# Nanobody mutations at the surface of a Nocardia transcriptional regulator

The target is a transcriptional regulator from Nocardia.

Target sequence: MPKYSRAEPGGGLDSVFRALADPTRRAIVERLARGPASVSDLAAPFDAALPTIVQHLKALEAGQVVSSAKIGRVRTYQLVPGAFGAAIEWLGRQRPPAERQLDRLAALLEKSAKTTQGEEQ

Starting nanobody, numbered sequentially: QVQLQESGGGLVQAGGSLRLSCAASGGTDSIFAMAWFRQAPGKAREFAAGILHNSDIADYEDSVKGRFTISRDNAKNTMYLQMNSLKPEDTAVYYCAAIEPGKSVDIGRPENADYWGKGTQVTVSS

The two are predicted to dock like this:
């Protein structure tokens, strides 16, 4: 039974989790985190047929995790900036309140220390 | 709202060089690709060069290959077009364009651009 869900920029929670619920698609995302790539670039390390990689890319596009553009004669894929933002935020909320309060304090102290010091080199 | 501001245009003799800059501001996290288009008097706006936001992957119109080089400085949110060996036929208004992610589009088509600068005039005298 569906409960409440949030409408978020950069894609919905369900679509992101569906897109990432496959080890090949997660590996494609890891490769694209290092930079853009063509279909043939993405297929090489998987020892998989190109049509299989294309199917995964379509699923990632449908989940708004990747997008592509034609540059010359070659279609190049990239991660969509911020695609995982809602998922990261949702996962972070699934912890006890006391842990979240300690994390907020630690982050505030870390940010304050870095900002005020200005790091001498 | 992404805003684009071109600079670096001007008057130059044939064979000379100019470097155009396009400074991007206002939500640059939403840029997937950037491009230079040019519009000569009485002609349609045409693709000159384009580049992906997070890489050195670039493409050029055939008439400028080898003479023009597109690049980015992501720390400054600025795209550049180095134009060498300029010819009178390069005379045009040069426009900076940006394309948002989530599109599967050809960056060489002006109708696919989401944001435009106001343009900078380049004039190459013979």
């Amino acid at each position: 039974m569906p409960k409440y869900s949030r409408a978020e920029p950069g894609g919905g929670l369900d679509s992101v989790f569906r897109a990432l619920a496959d080890p090949t698609r997660r590996a494609i995302v890891e490769r694209l985190a290092r930079g853009p790539a063509s279909v043939s670039d993405l297929a090489a390390p998987f020892d998989a047929a190109l049509p299989t990689i294309v199917q995964h890319l379509k699923a990632l596009e449908a989940g708004q995790v990747v997008s592509s553009a034609k540059i010359g004669r070659v279609r190049t894929y990239q991660l969509v900036p911020g695609a995982f933002g809602a998922a990261i935020e949702w996962l972070g909320r699934q912890r006890p309140p006391a842990e979240r309060q300690l994390d907020r304090l630690a982050a505030l102290l870390e940010k304050s220390a870095k900002t005020t010091q200005g790091e001498e080199q | 709202q992404v805003q684009l501001q071109e600079s670096g245009g001007g008057l130059v003799q044939a064979g000379g060089s100019l470097r155009l800059s396009c400074a991007a501001s206002g939500g640059t996290d939403s840029i997937f690709a950037m491009a230079w288009f040019r519009q000569a008097p009485g002609k349609a706006r045409e693709f000159a060069a384009g580049i992906l936001h997070n890489s050195d992957i670039a493409d050029y119109e055939d008439s400028v290959k080898g003479r023009f080089t597109i690049s980015r400085d992501n720390a400054k949110n600025t795209m550049y077009l180095q134009m060498n060996s300029l010819k009178p036929e390069d005379t045009a208004v040069y426009y900076c364009a940006a394309i948002e992610p989530g599109k599967s589009v050809d960056i060489g088509r002006p109708e696919n651009a989401d944001y435009w600068g106001k343009g900078t005039q380049v004039t190459v005298s013979s």

All structures and binding effects described here are computed predictions, not experimental measurements.

## The three binding loops

The first design, p.Phe32Trp + p.Asp59Val, ranks lower than the starting sequence. It enlarges an aromatic side chain in CDR1 and removes a charge from CDR2. Neither sequence has a reliable position on the target, so contacts cannot explain the difference, and the start remains the parent sequence.

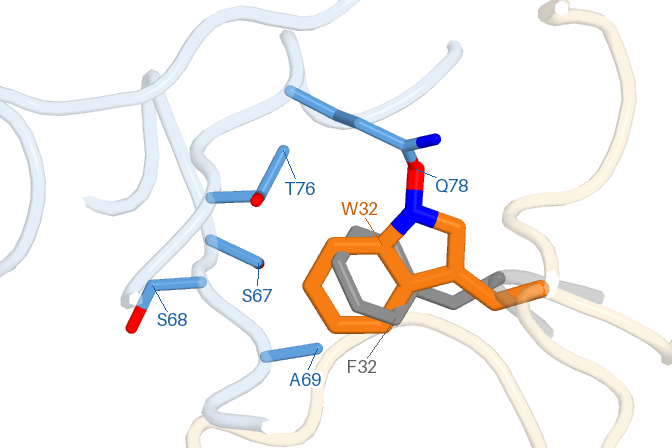
p.Phe32Trp near target Ser67, Ser68, Ala69, Thr76 and Gln78, with the old side chain gray, the new one orange and target residues blue. Each close-up shows one of several predicted models, with close polar atoms joined by dashes; the discussion ignores those that don't recur across predictions.

In CDR3, p.Pro101Phe is predicted to improve binding greatly and becomes the parent sequence. With proline there was no dependable complex; now the phenylalanine ring rests against the target's Val80 and Pro81. These nonpolar loop residues suit an aromatic partner, which probably anchors the nanobody. Removing proline's backbone constraint may also help CDR3 settle.

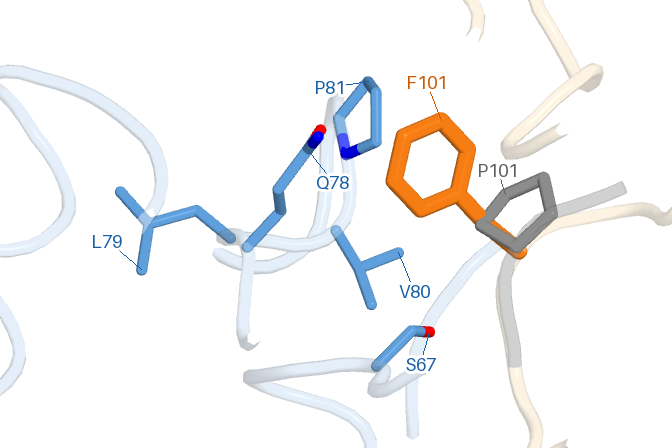
p.Pro101Phe with target Ser67, Gln78, Leu79, Val80 and Pro81.

The pair p.Phe32Ser + p.Asp106Tyr ranks far lower and is discarded. In the parent sequence, Phe32 of CDR1 covers the target's strand residues Ser67, Ser68, Ala69 and Gln78, while Asp106 of CDR3 lies against target Lys70. The mutant has no well-defined placement. Serine offers little of the ring's surface and tyrosine removes a negative charge beside a lysine, so either could be responsible.

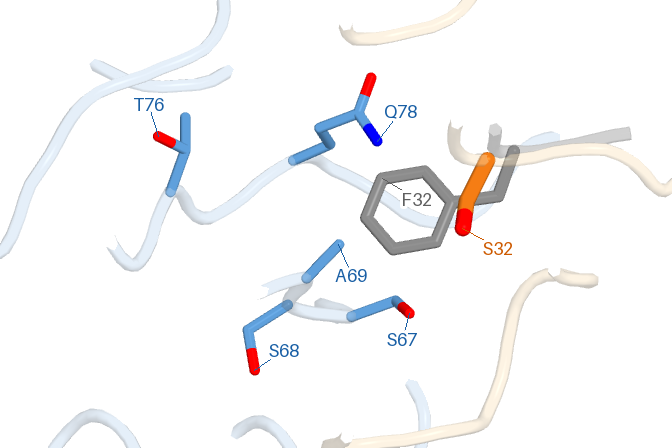
p.Phe32Ser with target Ser67, Ser68, Ala69, Thr76 and Gln78.

Next, p.Ala58Thr + p.Gly108Ala is predicted to be beneficial, and both mutations are carried forward. CDR2 position 58 only grazes target Ile71 before and after, and CDR3 position 108 makes no lasting contact in either form. The visible change is at the nanobody's Ser104, which trades a hydrogen bond with Glu61, in a target helix, for one with Arg75, in a strand. An indirect adjustment of loop shape is plausible, but neither mutation can be credited alone.

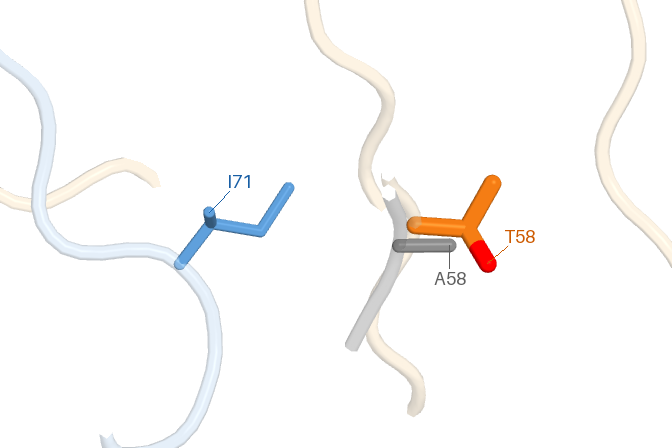
p.Ala58Thr with target Ile71.

## CDR3 and target residues 67 to 75

The design p.Gly102Thr + p.Ser104Asp is predicted to impair binding severely and is not kept. Position 102 retains its backbone hydrogen bond to target Ser67. Where Ser104 hydrogen-bonded to target Ser68 and Arg75, Asp104 pairs backbone to backbone with Ser68 and forms a salt bridge with Arg75. The nanobody also gains a salt bridge from Asp106 to target Lys70 and a contact from Leu52 to target Pro36.

However, the nanobody's Val105 loses its backbone pairing with Ser68, its packing against Ala69 and its backbone hydrogen bond to Arg75. This suggests that CDR3 has shifted along the target strand, and that new charge pairs do not make up for the disturbed fit.

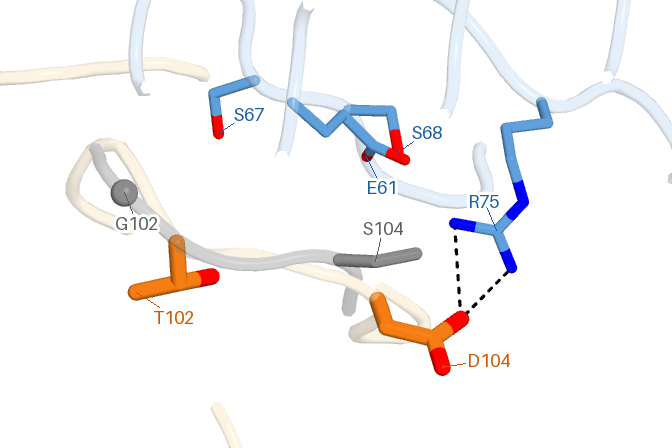
p.Gly102Thr + p.Ser104Asp with target Glu61, Ser67, Ser68 and Arg75.

On its own, p.Ile107Gly ranks much lower, leaving the parent sequence unchanged. Ile107 pairs its backbone with target Lys70 and sets its side chain against target Ile71; with glycine, the modelled complex becomes uncertain. Glycine could still form backbone hydrogen bonds, so the likely costs are lost nonpolar packing and greater flexibility. Branched residues such as isoleucine favor the extended shape that strand pairing needs.

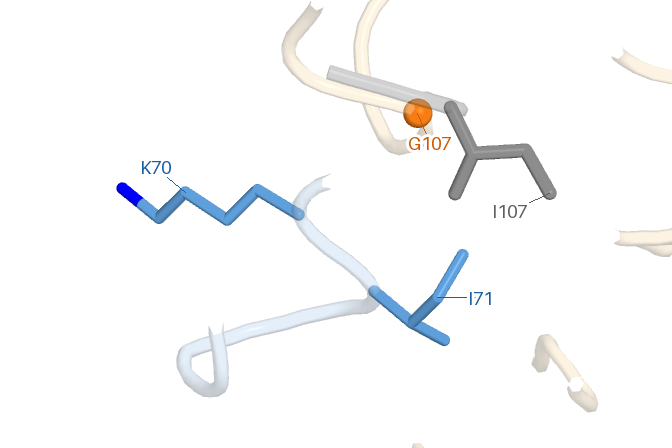
p.Ile107Gly with target Lys70 and Ile71.

## CDR2 and the surface around target Ile71

Combining p.Asp29Arg + p.Leu52Phe is predicted to be strongly deleterious, and the pair is dropped. Asp29 in CDR1 only brushes target Pro81, whereas Leu52 in CDR2 fits against target Ile71 and Thr76. No reliable arrangement survives the change. A rigid ring may crowd the space that suits leucine, although the charge reversal at position 29 could also contribute.

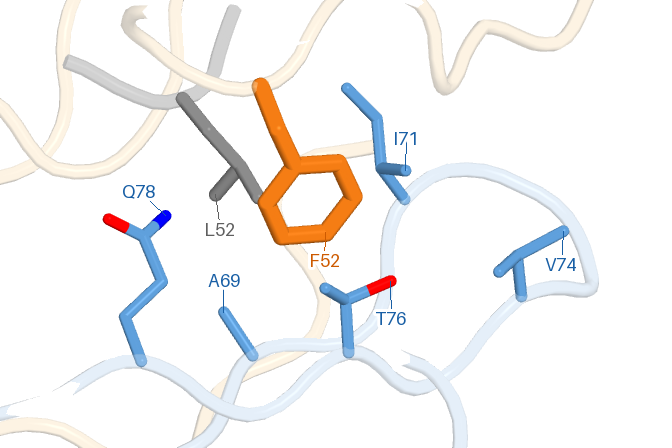
p.Leu52Phe with target Ala69, Ile71, Val74, Thr76 and Gln78.

The design p.Asp59Tyr + p.Ile107Tyr ranks far below the parent sequence, which stays in place. Asp59 lies against target Ile71 and Gly72 and hydrogen-bonds to the Gly72 backbone, while Ile107 also touches Ile71 and pairs with target Lys70. With both tyrosines, the nanobody has no settled position. Two large rings may be too much around one isoleucine, and tyrosine is unlikely to reproduce aspartate's short-range hydrogen bond.

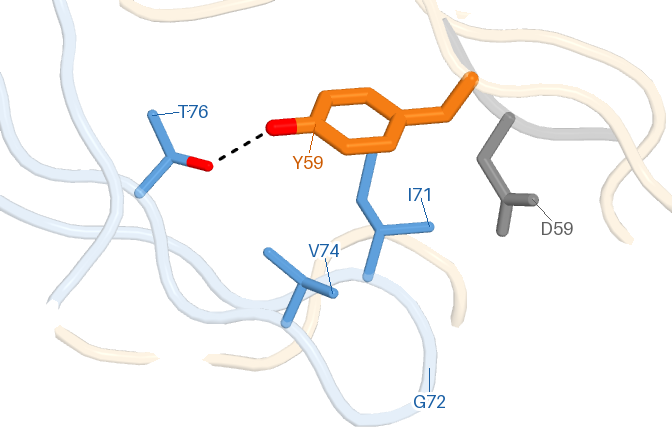
p.Asp59Tyr with target Ile71, Gly72, Val74 and Thr76.

With p.Leu52Met + p.Gly102Tyr, binding is predicted to be greatly impaired, and neither mutation is retained. The parent sequence has Leu52 against target Ile71 and Thr76 and the Gly102 backbone bonded to target Ser67; the mutant cannot be placed with any certainty. Methionine stays nonpolar but lacks leucine's branched shape, and tyrosine adds bulk where CDR3 approaches the strand closely. Their effects cannot be separated.

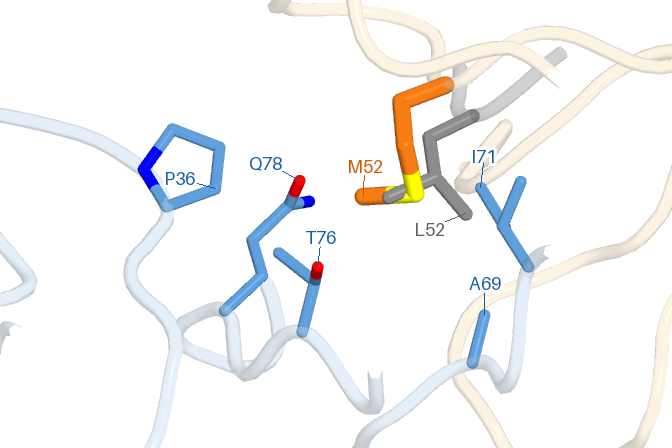
p.Leu52Met with target Pro36, Ala69, Ile71, Thr76 and Gln78.

## The interface rim and the CDR3 loop

The single mutation p.Asp29Ser is predicted to be neutral, so the parent sequence keeps aspartate. Both side chains merely skim target Pro81. The negative charge therefore seems to matter little at this edge of the interface.

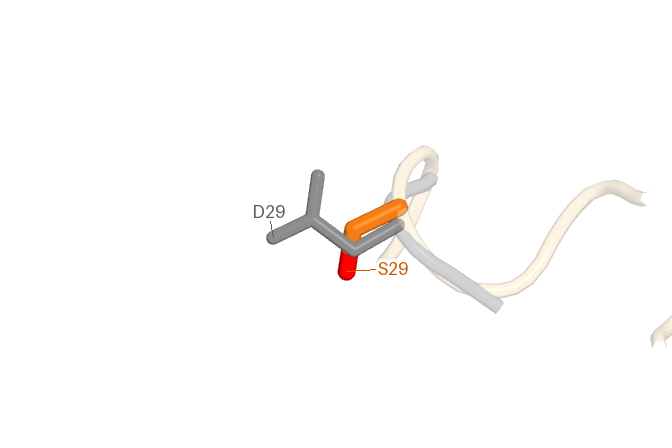
p.Asp29Ser, with no target residue close enough to be drawn.

The pair p.His53Trp + p.Lys103Arg ranks about level with the parent sequence and is not adopted. His53 in CDR2 makes a backbone hydrogen bond to target Gln78, whereas Trp53 has no persistent contact. At CDR3 position 103, both basic residues make only glancing contact with target Ser67 and Ser68. The bond to Gln78 appears dispensable, at least in this combination.

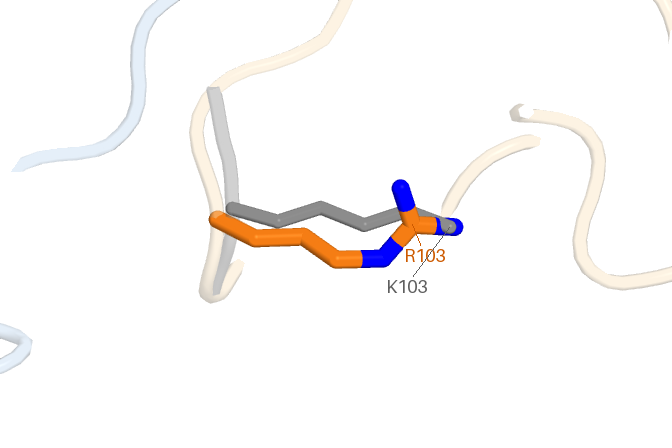
p.Lys103Arg, with no target residue near enough to appear.

For p.Gly102Pro + p.Asp106Ser, the predicted effect is strongly deleterious, and the parent sequence stands. Gly102 had bonded through its backbone to target Ser67 and Asp106 had rested against target Lys70, but the mutant yields no trustworthy complex. Proline restricts the backbone and has no amide hydrogen, while serine gives up the charge beside the lysine. Every substitution at 102 or 106 so far has ranked far lower, though always alongside another mutation.

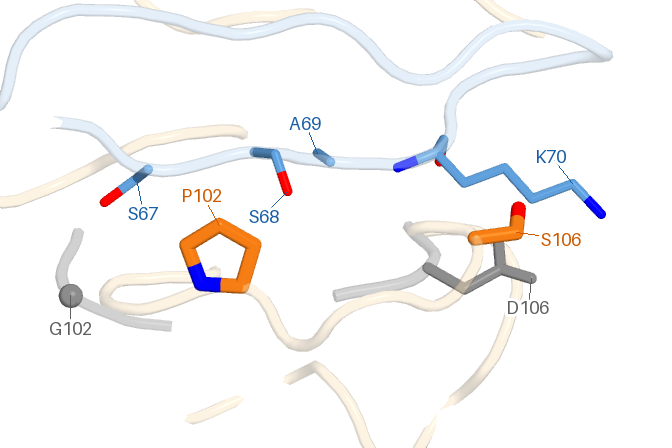
p.Gly102Pro + p.Asp106Ser laid onto the parent sequence's pose, with target Ser67, Ser68, Ala69 and Lys70.

The design p.Ile107Val + p.Ala113Tyr ranks higher and becomes the parent sequence. Val107 preserves isoleucine's backbone pairing with target Lys70 and its contact with Ile71, and now packs against Lys70 as well. CDR3 position 113 has no stable target contact as either alanine or tyrosine. Together with the glycine and tyrosine designs at 107, this suggests that a compact branched side chain fits there, although Tyr113 may contribute indirectly.

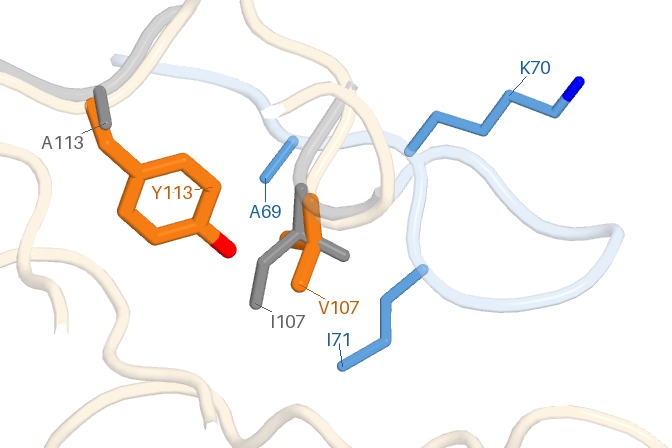
p.Ile107Val + p.Ala113Tyr with target Ala69, Lys70 and Ile71.

On this parent sequence, p.Asp29Ser + p.Lys103Arg is predicted to be neutral and is left out. Position 29 still just reaches target Pro81, and position 103 still grazes target Ser67 and Ser68. As in the earlier designs carrying these mutations, neither side chain seems engaged enough to matter.

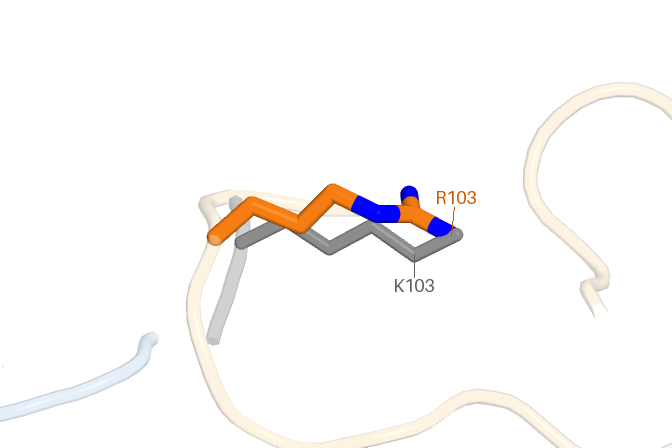
p.Lys103Arg, shown without target residues because none lies close enough.

In CDR2, p.Ser55Ala leaves the ranking essentially unchanged and is not carried forward. Serine lightly touches target Pro36, and alanine makes no consistent contact. The hydroxyl apparently adds little here.

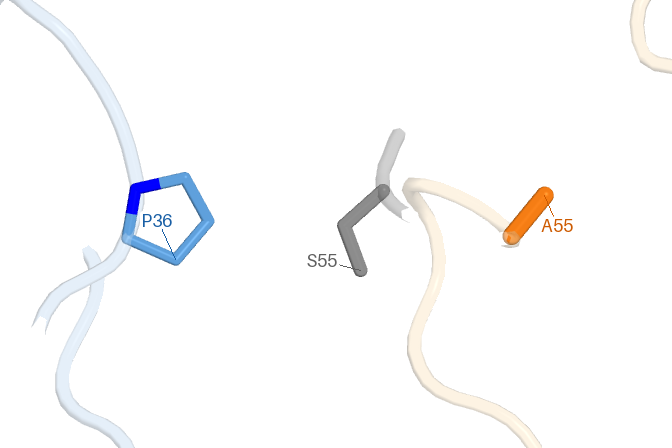
p.Ser55Ala with target Pro36.

## The whole interface

The best design carries p.Ala58Thr + p.Pro101Phe + p.Ile107Val + p.Gly108Ala + p.Ala113Tyr. It ranks far higher than the start and has a well-defined predicted interface.

Final sequence: QVQLQESGGGLVQAGGSLRLSCAASGGTDSIFAMAWFRQAPGKAREFAAGILHNSDITDYEDSVKGRFTISRDNAKNTMYLQMNSLKPEDTAVYYCAAIEFGKSVDVARPENYDYWGKGTQVTVSS

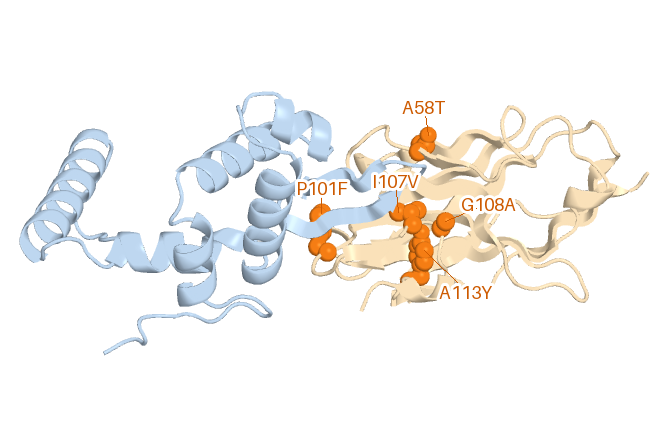
The final complex, with the target pale blue, the nanobody pale orange and side chains that differ from the start as orange spheres.

The predictions favor a binder that runs CDR3 along the target strand from Ser67 to Ile71. Gly102 bonds through its backbone to target Ser67, and Ser104 offers a small polar side chain to target Ser68 and Arg75. Val105 pairs with the backbones of target Ser68 and Lys70, packs against Ala69 and bonds to Arg75. Asp106 sits beside target Lys70, and the branched Val107 continues the backbone pairing.

Around this strand, the models favor an aromatic ring at 101 against target Val80 and Pro81, the only mutation shown to help by itself. They also retain Phe32 over target Ser67 to Ala69 and Gln78. Target Ile71 is surrounded by the aliphatic Leu52, Ile57 and Val107, along with the short, acidic Asp59, which hydrogen-bonds to the target's Gly72 backbone.

The predictions disfavor glycine at 107 and salt bridges gained at the expense of Val105's strand pairing. On the weaker evidence of paired mutations, they also argue against large rings around target Ile71, a small side chain at 32, and replacing Leu52, Gly102 or Asp106. Rim positions 29, 53, 55 and 103 appear to tolerate some changes, but none of those tried there brings a predicted gain.